Substitutions in a minibinder against a bacterial PilZ domain-containing protein

The target was a bacterial PilZ domain-containing protein: MSTHVKPQTARPGVLSLNVSSRSALYAAYMPFLSHAGLFVPTSKHYTLGDEVFMLVQLMDDPTRHPVAGRVAWITPPGAQGGKTQGVGVQFADDDAGKVLRGRIEQILGSHLGSSRPRHTV

The starting minibinder had this sequence: GPTPGQKRLFARRAKRALKRLYRRKGEEIPDEDLERAIAEALRRFPTLRAAVQWLRRVFRPDFSRADLDELEAAALRDLEQ

No binding experiments stand behind this account; the structures and outcomes alike are predictions.

Mutant 1. The substitution D62R reversed a charge in helix 3 of the binder, where the aspartate formed a salt bridge with target K44. The mutant ranked far lower than the starting design and was dropped. It could not be placed on the target with confidence, plausibly because an attraction to the lysine had become a repulsion.

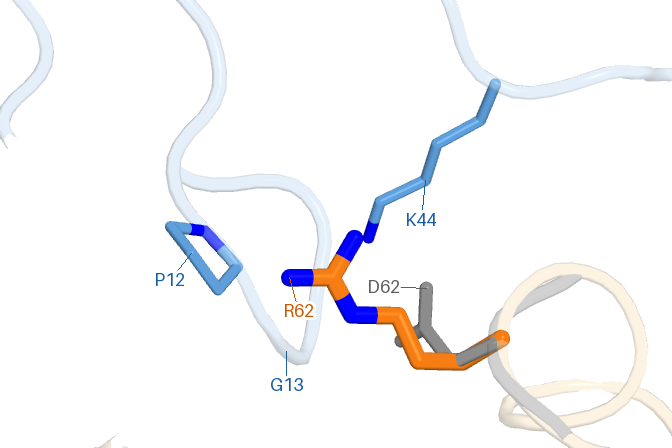
D62R laid onto the earlier design's pose, with the old side chain in gray, the new one in orange and target P12, G13 and K44 in blue. These views use one predicted model apiece and draw its polar contacts as dashes; only those that persist from model to model count as bonds in the text.

Mutant 2. E27S shortened a binder loop residue that rested against target P12. It came out behind in the prediction, leaving the starting design in place. The serine only grazed P12, which suggests that the glutamate's longer carbon chain was useful for reaching the proline ring.

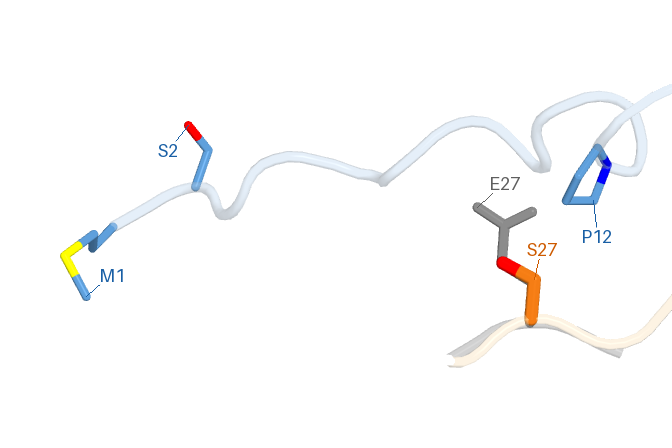
E27S with target M1, S2 and P12.

Mutant 3. D78G removed a loop side chain near the binder's C terminus that had no lasting contact with the target. The change was predicted to be harmless, but brought no gain and was not kept. Glycine made no regular contact either, and although binder P61 lost its packing against target K44, that apparently mattered little.

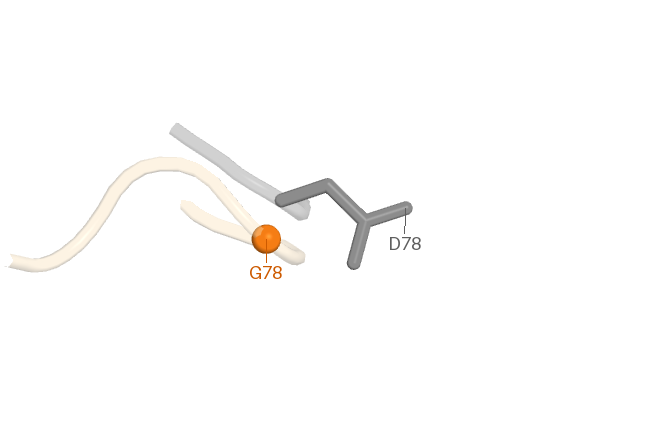
D78G, with no target residue near enough to be drawn.

Mutant 4. R57H replaced an arginine in binder helix 3 that both lay against target E51 and formed a salt bridge with it. The predicted loss was large, so the arginine stayed. No reliable bound arrangement emerged. Histidine is shorter and mostly uncharged at neutral pH, so it probably could not maintain the pairing with the glutamate.

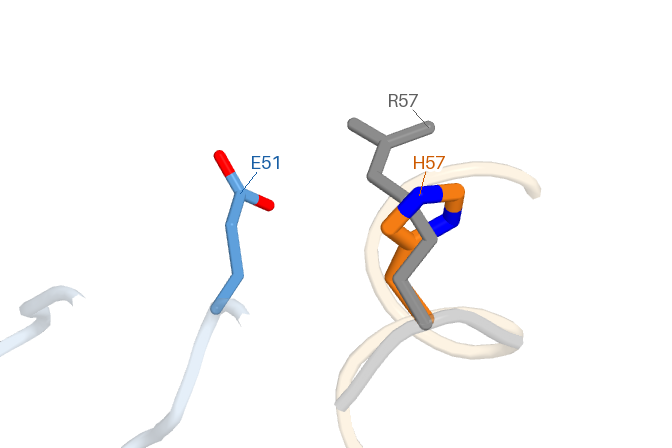
R57H with target E51.

Mutant 5. R36M altered a residue in binder helix 2 that packed against target F53, L55 and P66 and hydrogen-bonded to the backbone of target R64. The mutant ranked higher and became the best design so far. Methionine kept the packing without the hydrogen bond, while binder D33 lost contact with target V14. A flexible, uncharged side chain likely suited this nonpolar patch better than one carrying a charge.

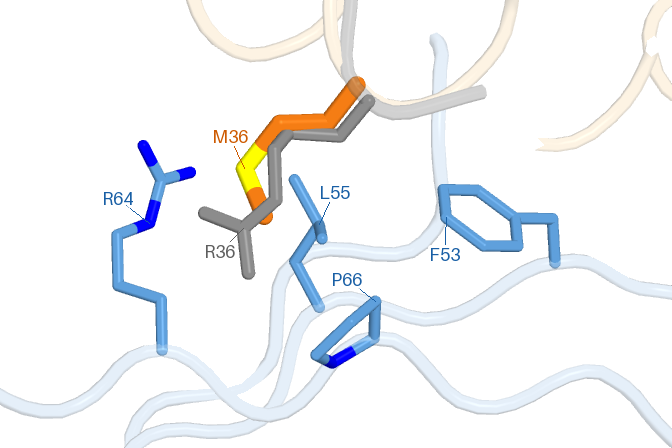
R36M with target F53, L55, R64 and P66.

Mutant 6. R60G removed the side chain in binder helix 3 that formed a salt bridge with target D50. It came out about level with the best design so far and was not adopted. Glycine had no stable partner. Binder M36 and R44 gained packing on target R64 and A68, respectively, while binder Y22 and I29 left target G13 and binder V58 left target F53. Either the bridge was dispensable or these shifts offset its loss.

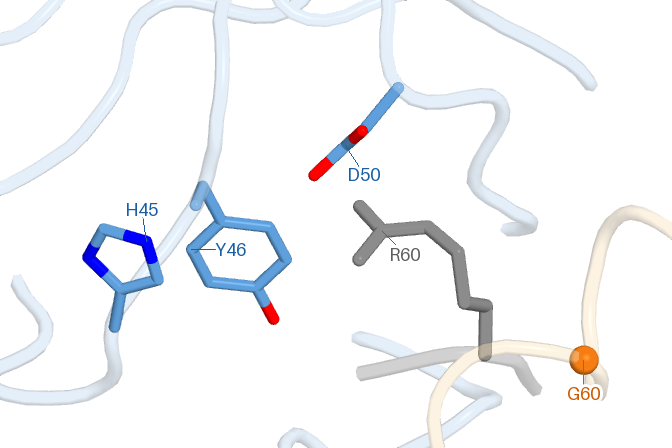
R60G with target H45, Y46 and D50.

Mutant 7. E32I put a hydrophobic residue in binder helix 2 where glutamate had formed a salt bridge with target R64. This mutant was predicted to bind more weakly and was set aside. The isoleucine packed against R64, as did binder M36, but nonpolar contact apparently did not make up for the missing charge pair.

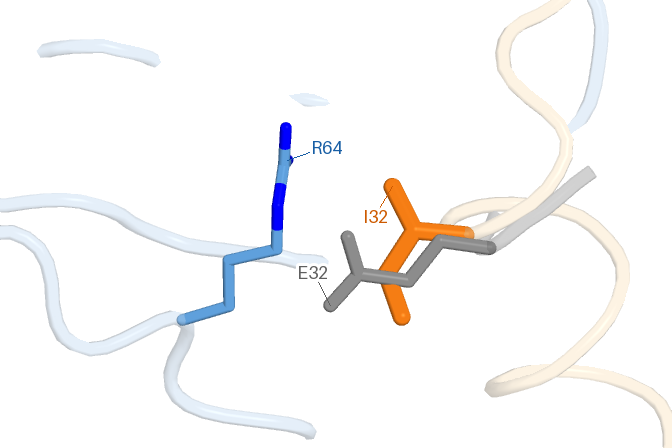
E32I with target R64.

Mutant 8. A37I enlarged a small residue in binder helix 2 that sat against target F53. It came out far behind in the prediction and was discarded. Isoleucine still touched F53, but binder V58 no longer did, and binder Y22 and I29 lost target G13. The same shifts had accompanied R60G without penalty, so they explain little. Isoleucine branches at its beta carbon, next to the backbone, and may have fitted awkwardly there.

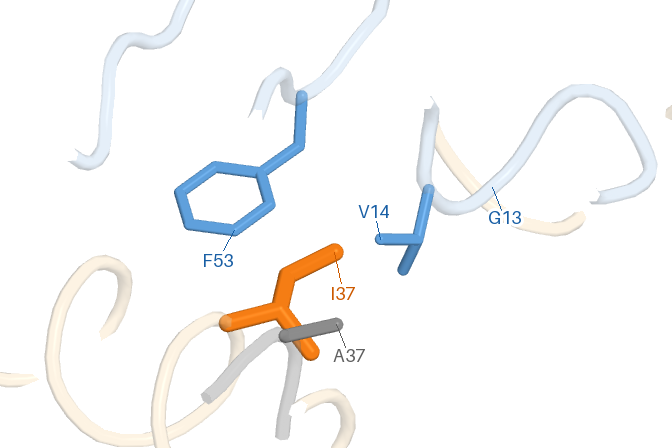
A37I with target G13, V14 and F53.

Mutant 9. W54Y+P61M changed two residues in binder helix 3. The tryptophan hydrogen-bonded to target E51 and packed against target F53, while the proline touched target Y46. The pair was predicted to be very harmful, and neither substitution was kept. The complex could not be modelled confidently. Tyrosine may have failed to fill the tryptophan's double role, but the effects of the two changes could not be separated.

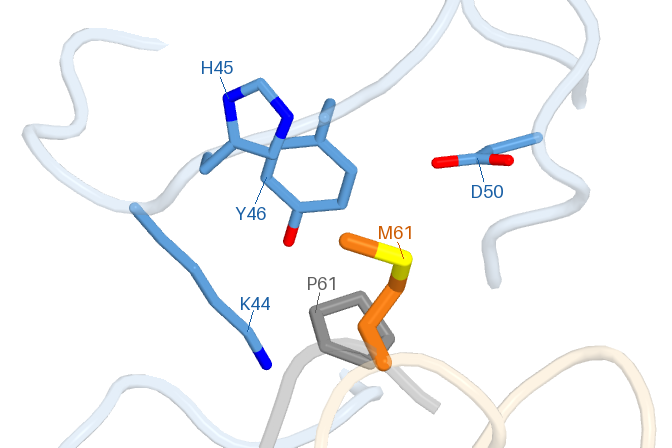
P61M with target K44, H45, Y46 and D50.

Mutant 10. V58A trimmed a valine in binder helix 3 that leaned on target F53. The mutant ranked much lower, so valine was retained. Alanine fell short of F53 and merely brushed target E51, probably leaving a gap in the hydrophobic packing.

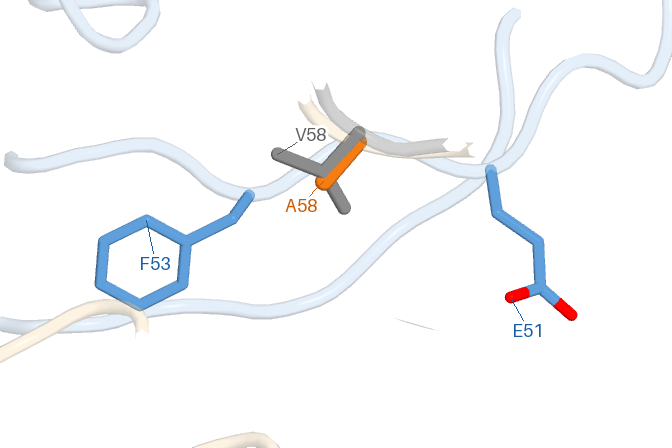
V58A with target E51 and F53.

Mutant 11. I29V took one carbon from a binder loop residue that lay against target G13. It came out ahead in the prediction and joined R36M in the best design so far. Valine touched both P12 and G13 of the target, and binder D33 regained target V14. The smaller side chain may have let the two loops settle together more closely.

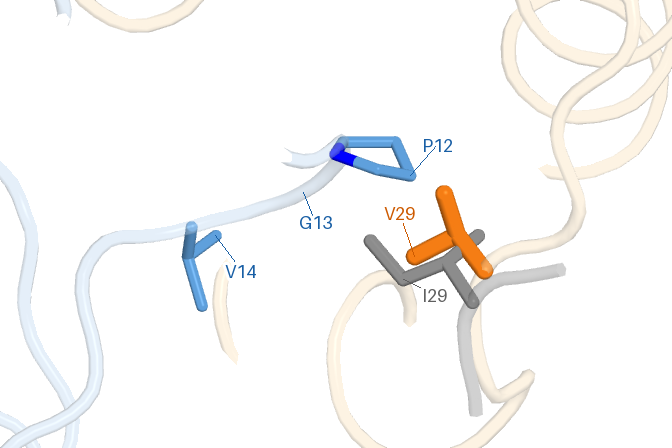
I29V with target P12, G13 and V14.

Mutant 12. D62L exchanged the binder's helix 3 aspartate, the salt-bridge partner of target K44, for a nonpolar residue of similar shape. A large predicted loss followed, and the aspartate stayed. Leucine packed against target P12, G13 and K44, and binder D33 gained a hydrogen bond to target S16. However, binder Y22 lost its hydrogen bond to the target's G13 backbone, and binder V29 lost target P12. Together with D62R, this suggested that position 62 needed its negative charge.

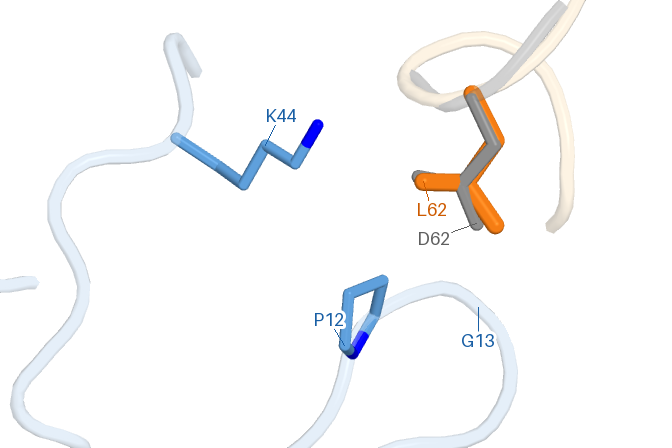
D62L with target P12, G13 and K44.

Mutant 13. V29W placed a large aromatic side chain in the binder loop, where valine touched target P12 and G13. The mutant was predicted to bind far more weakly and went no further. Tryptophan lay on target R11 and V14 instead, binder Y22 lost its hydrogen bond and packing with target G13, and binder E27 lost target P12. The bulky ring probably displaced its neighbours from the target loop.

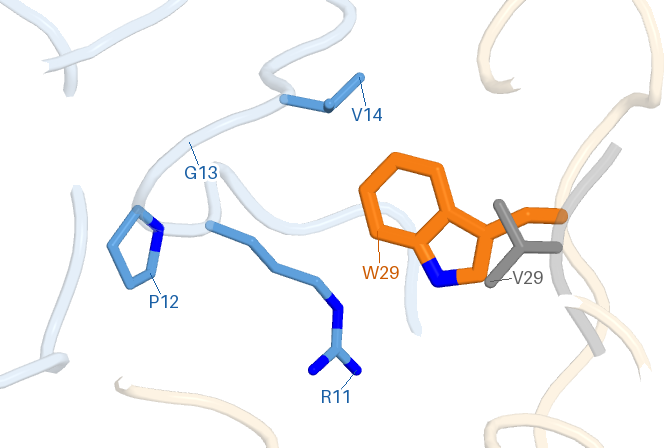
V29W with target R11, P12, G13 and V14.

Mutant 14. A37V added two methyl groups to the binder's helix 2 alanine, which rested on target F53. It ranked far below the best design so far and was dropped. Valine touched target V14 as well as F53, and new hydrogen bonds formed elsewhere, but binder M36 lost target F53 and binder F59 lost target V14. As with isoleucine, branching beside the helix backbone may have disturbed the surrounding packing.

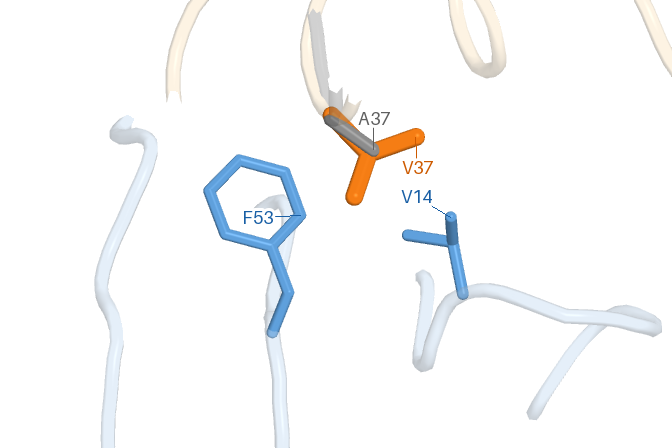
A37V with target V14 and F53.

Mutant 15. A37L replaced the same binder alanine, in contact with target F53, with leucine. This was a predicted gain and was carried forward with R36M and I29V. Leucine kept the F53 contact. Binder Y22 moved its hydrogen bond from the backbone of target G13 to that of P12, binder K25 gained contact with P12 as V29 lost it, and binder M36 reached target R64. Leucine branches one carbon farther out than valine or isoleucine and sits more comfortably in helices, so shape probably mattered more than size.

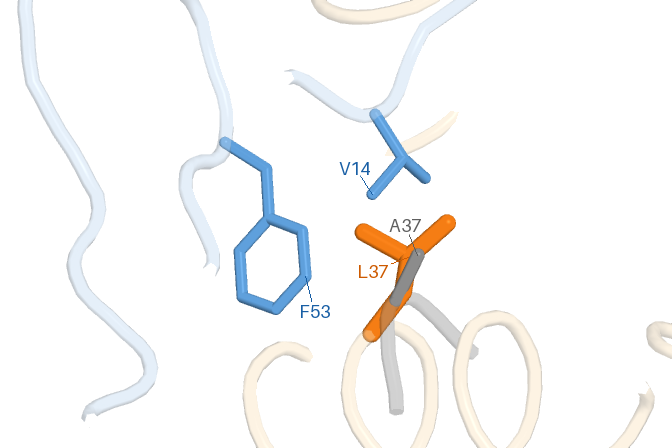
A37L with target V14 and F53.

Mutant 16. R44T shortened and neutralized a residue in binder helix 2 that packed against target A68 and formed a salt bridge with target D94. The substitution was predicted to be very harmful and was not kept. The binder's position on the target became uncertain, presumably because threonine had neither the reach nor the charge to hold this end of the helix in place.

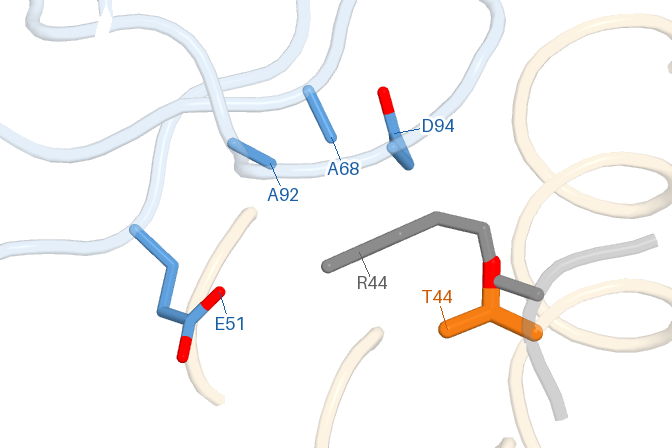
R44T with target E51, A68, A92 and D94.

Mutant 17. V29I+E40S restored the original isoleucine in the binder loop and shortened a glutamate in helix 2. By now the valine only skimmed target R11, while the glutamate packed against target F53, close to the like charge of target D94. The mutant came out ahead in the prediction, and both substitutions were kept. Isoleucine lay against target R11 and V14, and serine still touched F53. Better loop packing, relief of charge repulsion or both could explain the gain, since neither change was tested alone in this design.

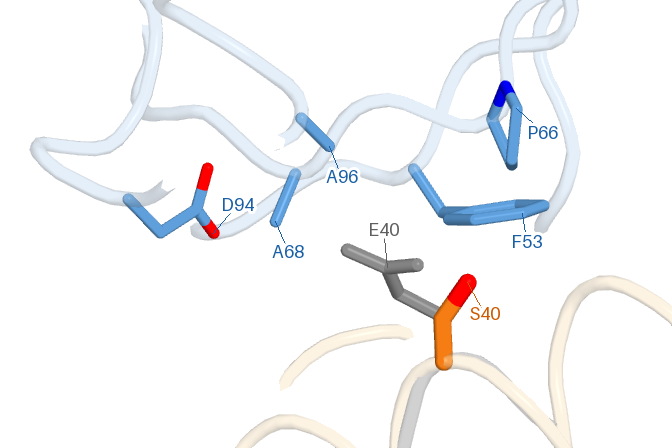
E40S with target F53, P66, A68, D94 and A96.

The best design overall differed from the start by R36M+A37L+E40S, ranked far higher than it and had a confidently predicted interface. Its sequence was: GPTPGQKRLFARRAKRALKRLYRRKGEEIPDEDLEMLIASALRRFPTLRAAVQWLRRVFRPDFSRADLDELEAAALRDLEQ

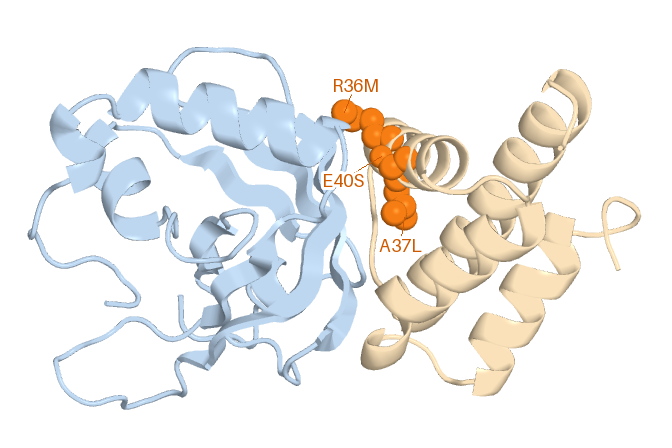
The whole final complex, with the target in pale blue, the binder in pale orange and the side chains that differ from the start as orange spheres.

For this target, the predictions favored a binder with a well-fitted nonpolar centre over target F53, L55 and P66. That meant methionine at binder position 36 and leucine at 37, where beta-branched residues were strongly disfavored. Valine at 58 was much preferred to alanine, although it ended up against target G13. Binder W54 and S40 also touched target F53, but their individual contributions were never isolated.

Around that centre, the predictions favored complementary charges: binder R44 for target D94, binder R57 for target E51, binder D62 for target K44 and, less strongly, binder E32 for target R64. Every replacement tried at these positions ranked lower, even when it added packing. Binder R60 and D78, by contrast, could be replaced at little predicted cost.

Along the target loop from R11 to V14, the predictions favored the reach of glutamate over serine at binder position 27 and a modest aliphatic residue at 29, with the choice of valine or isoleucine perhaps depending on its neighbours. The changes to avoid, on these predictions, were a bulky ring against that loop, branching close to the backbone at 37, and removing or reversing the charges at 44, 57 and 62.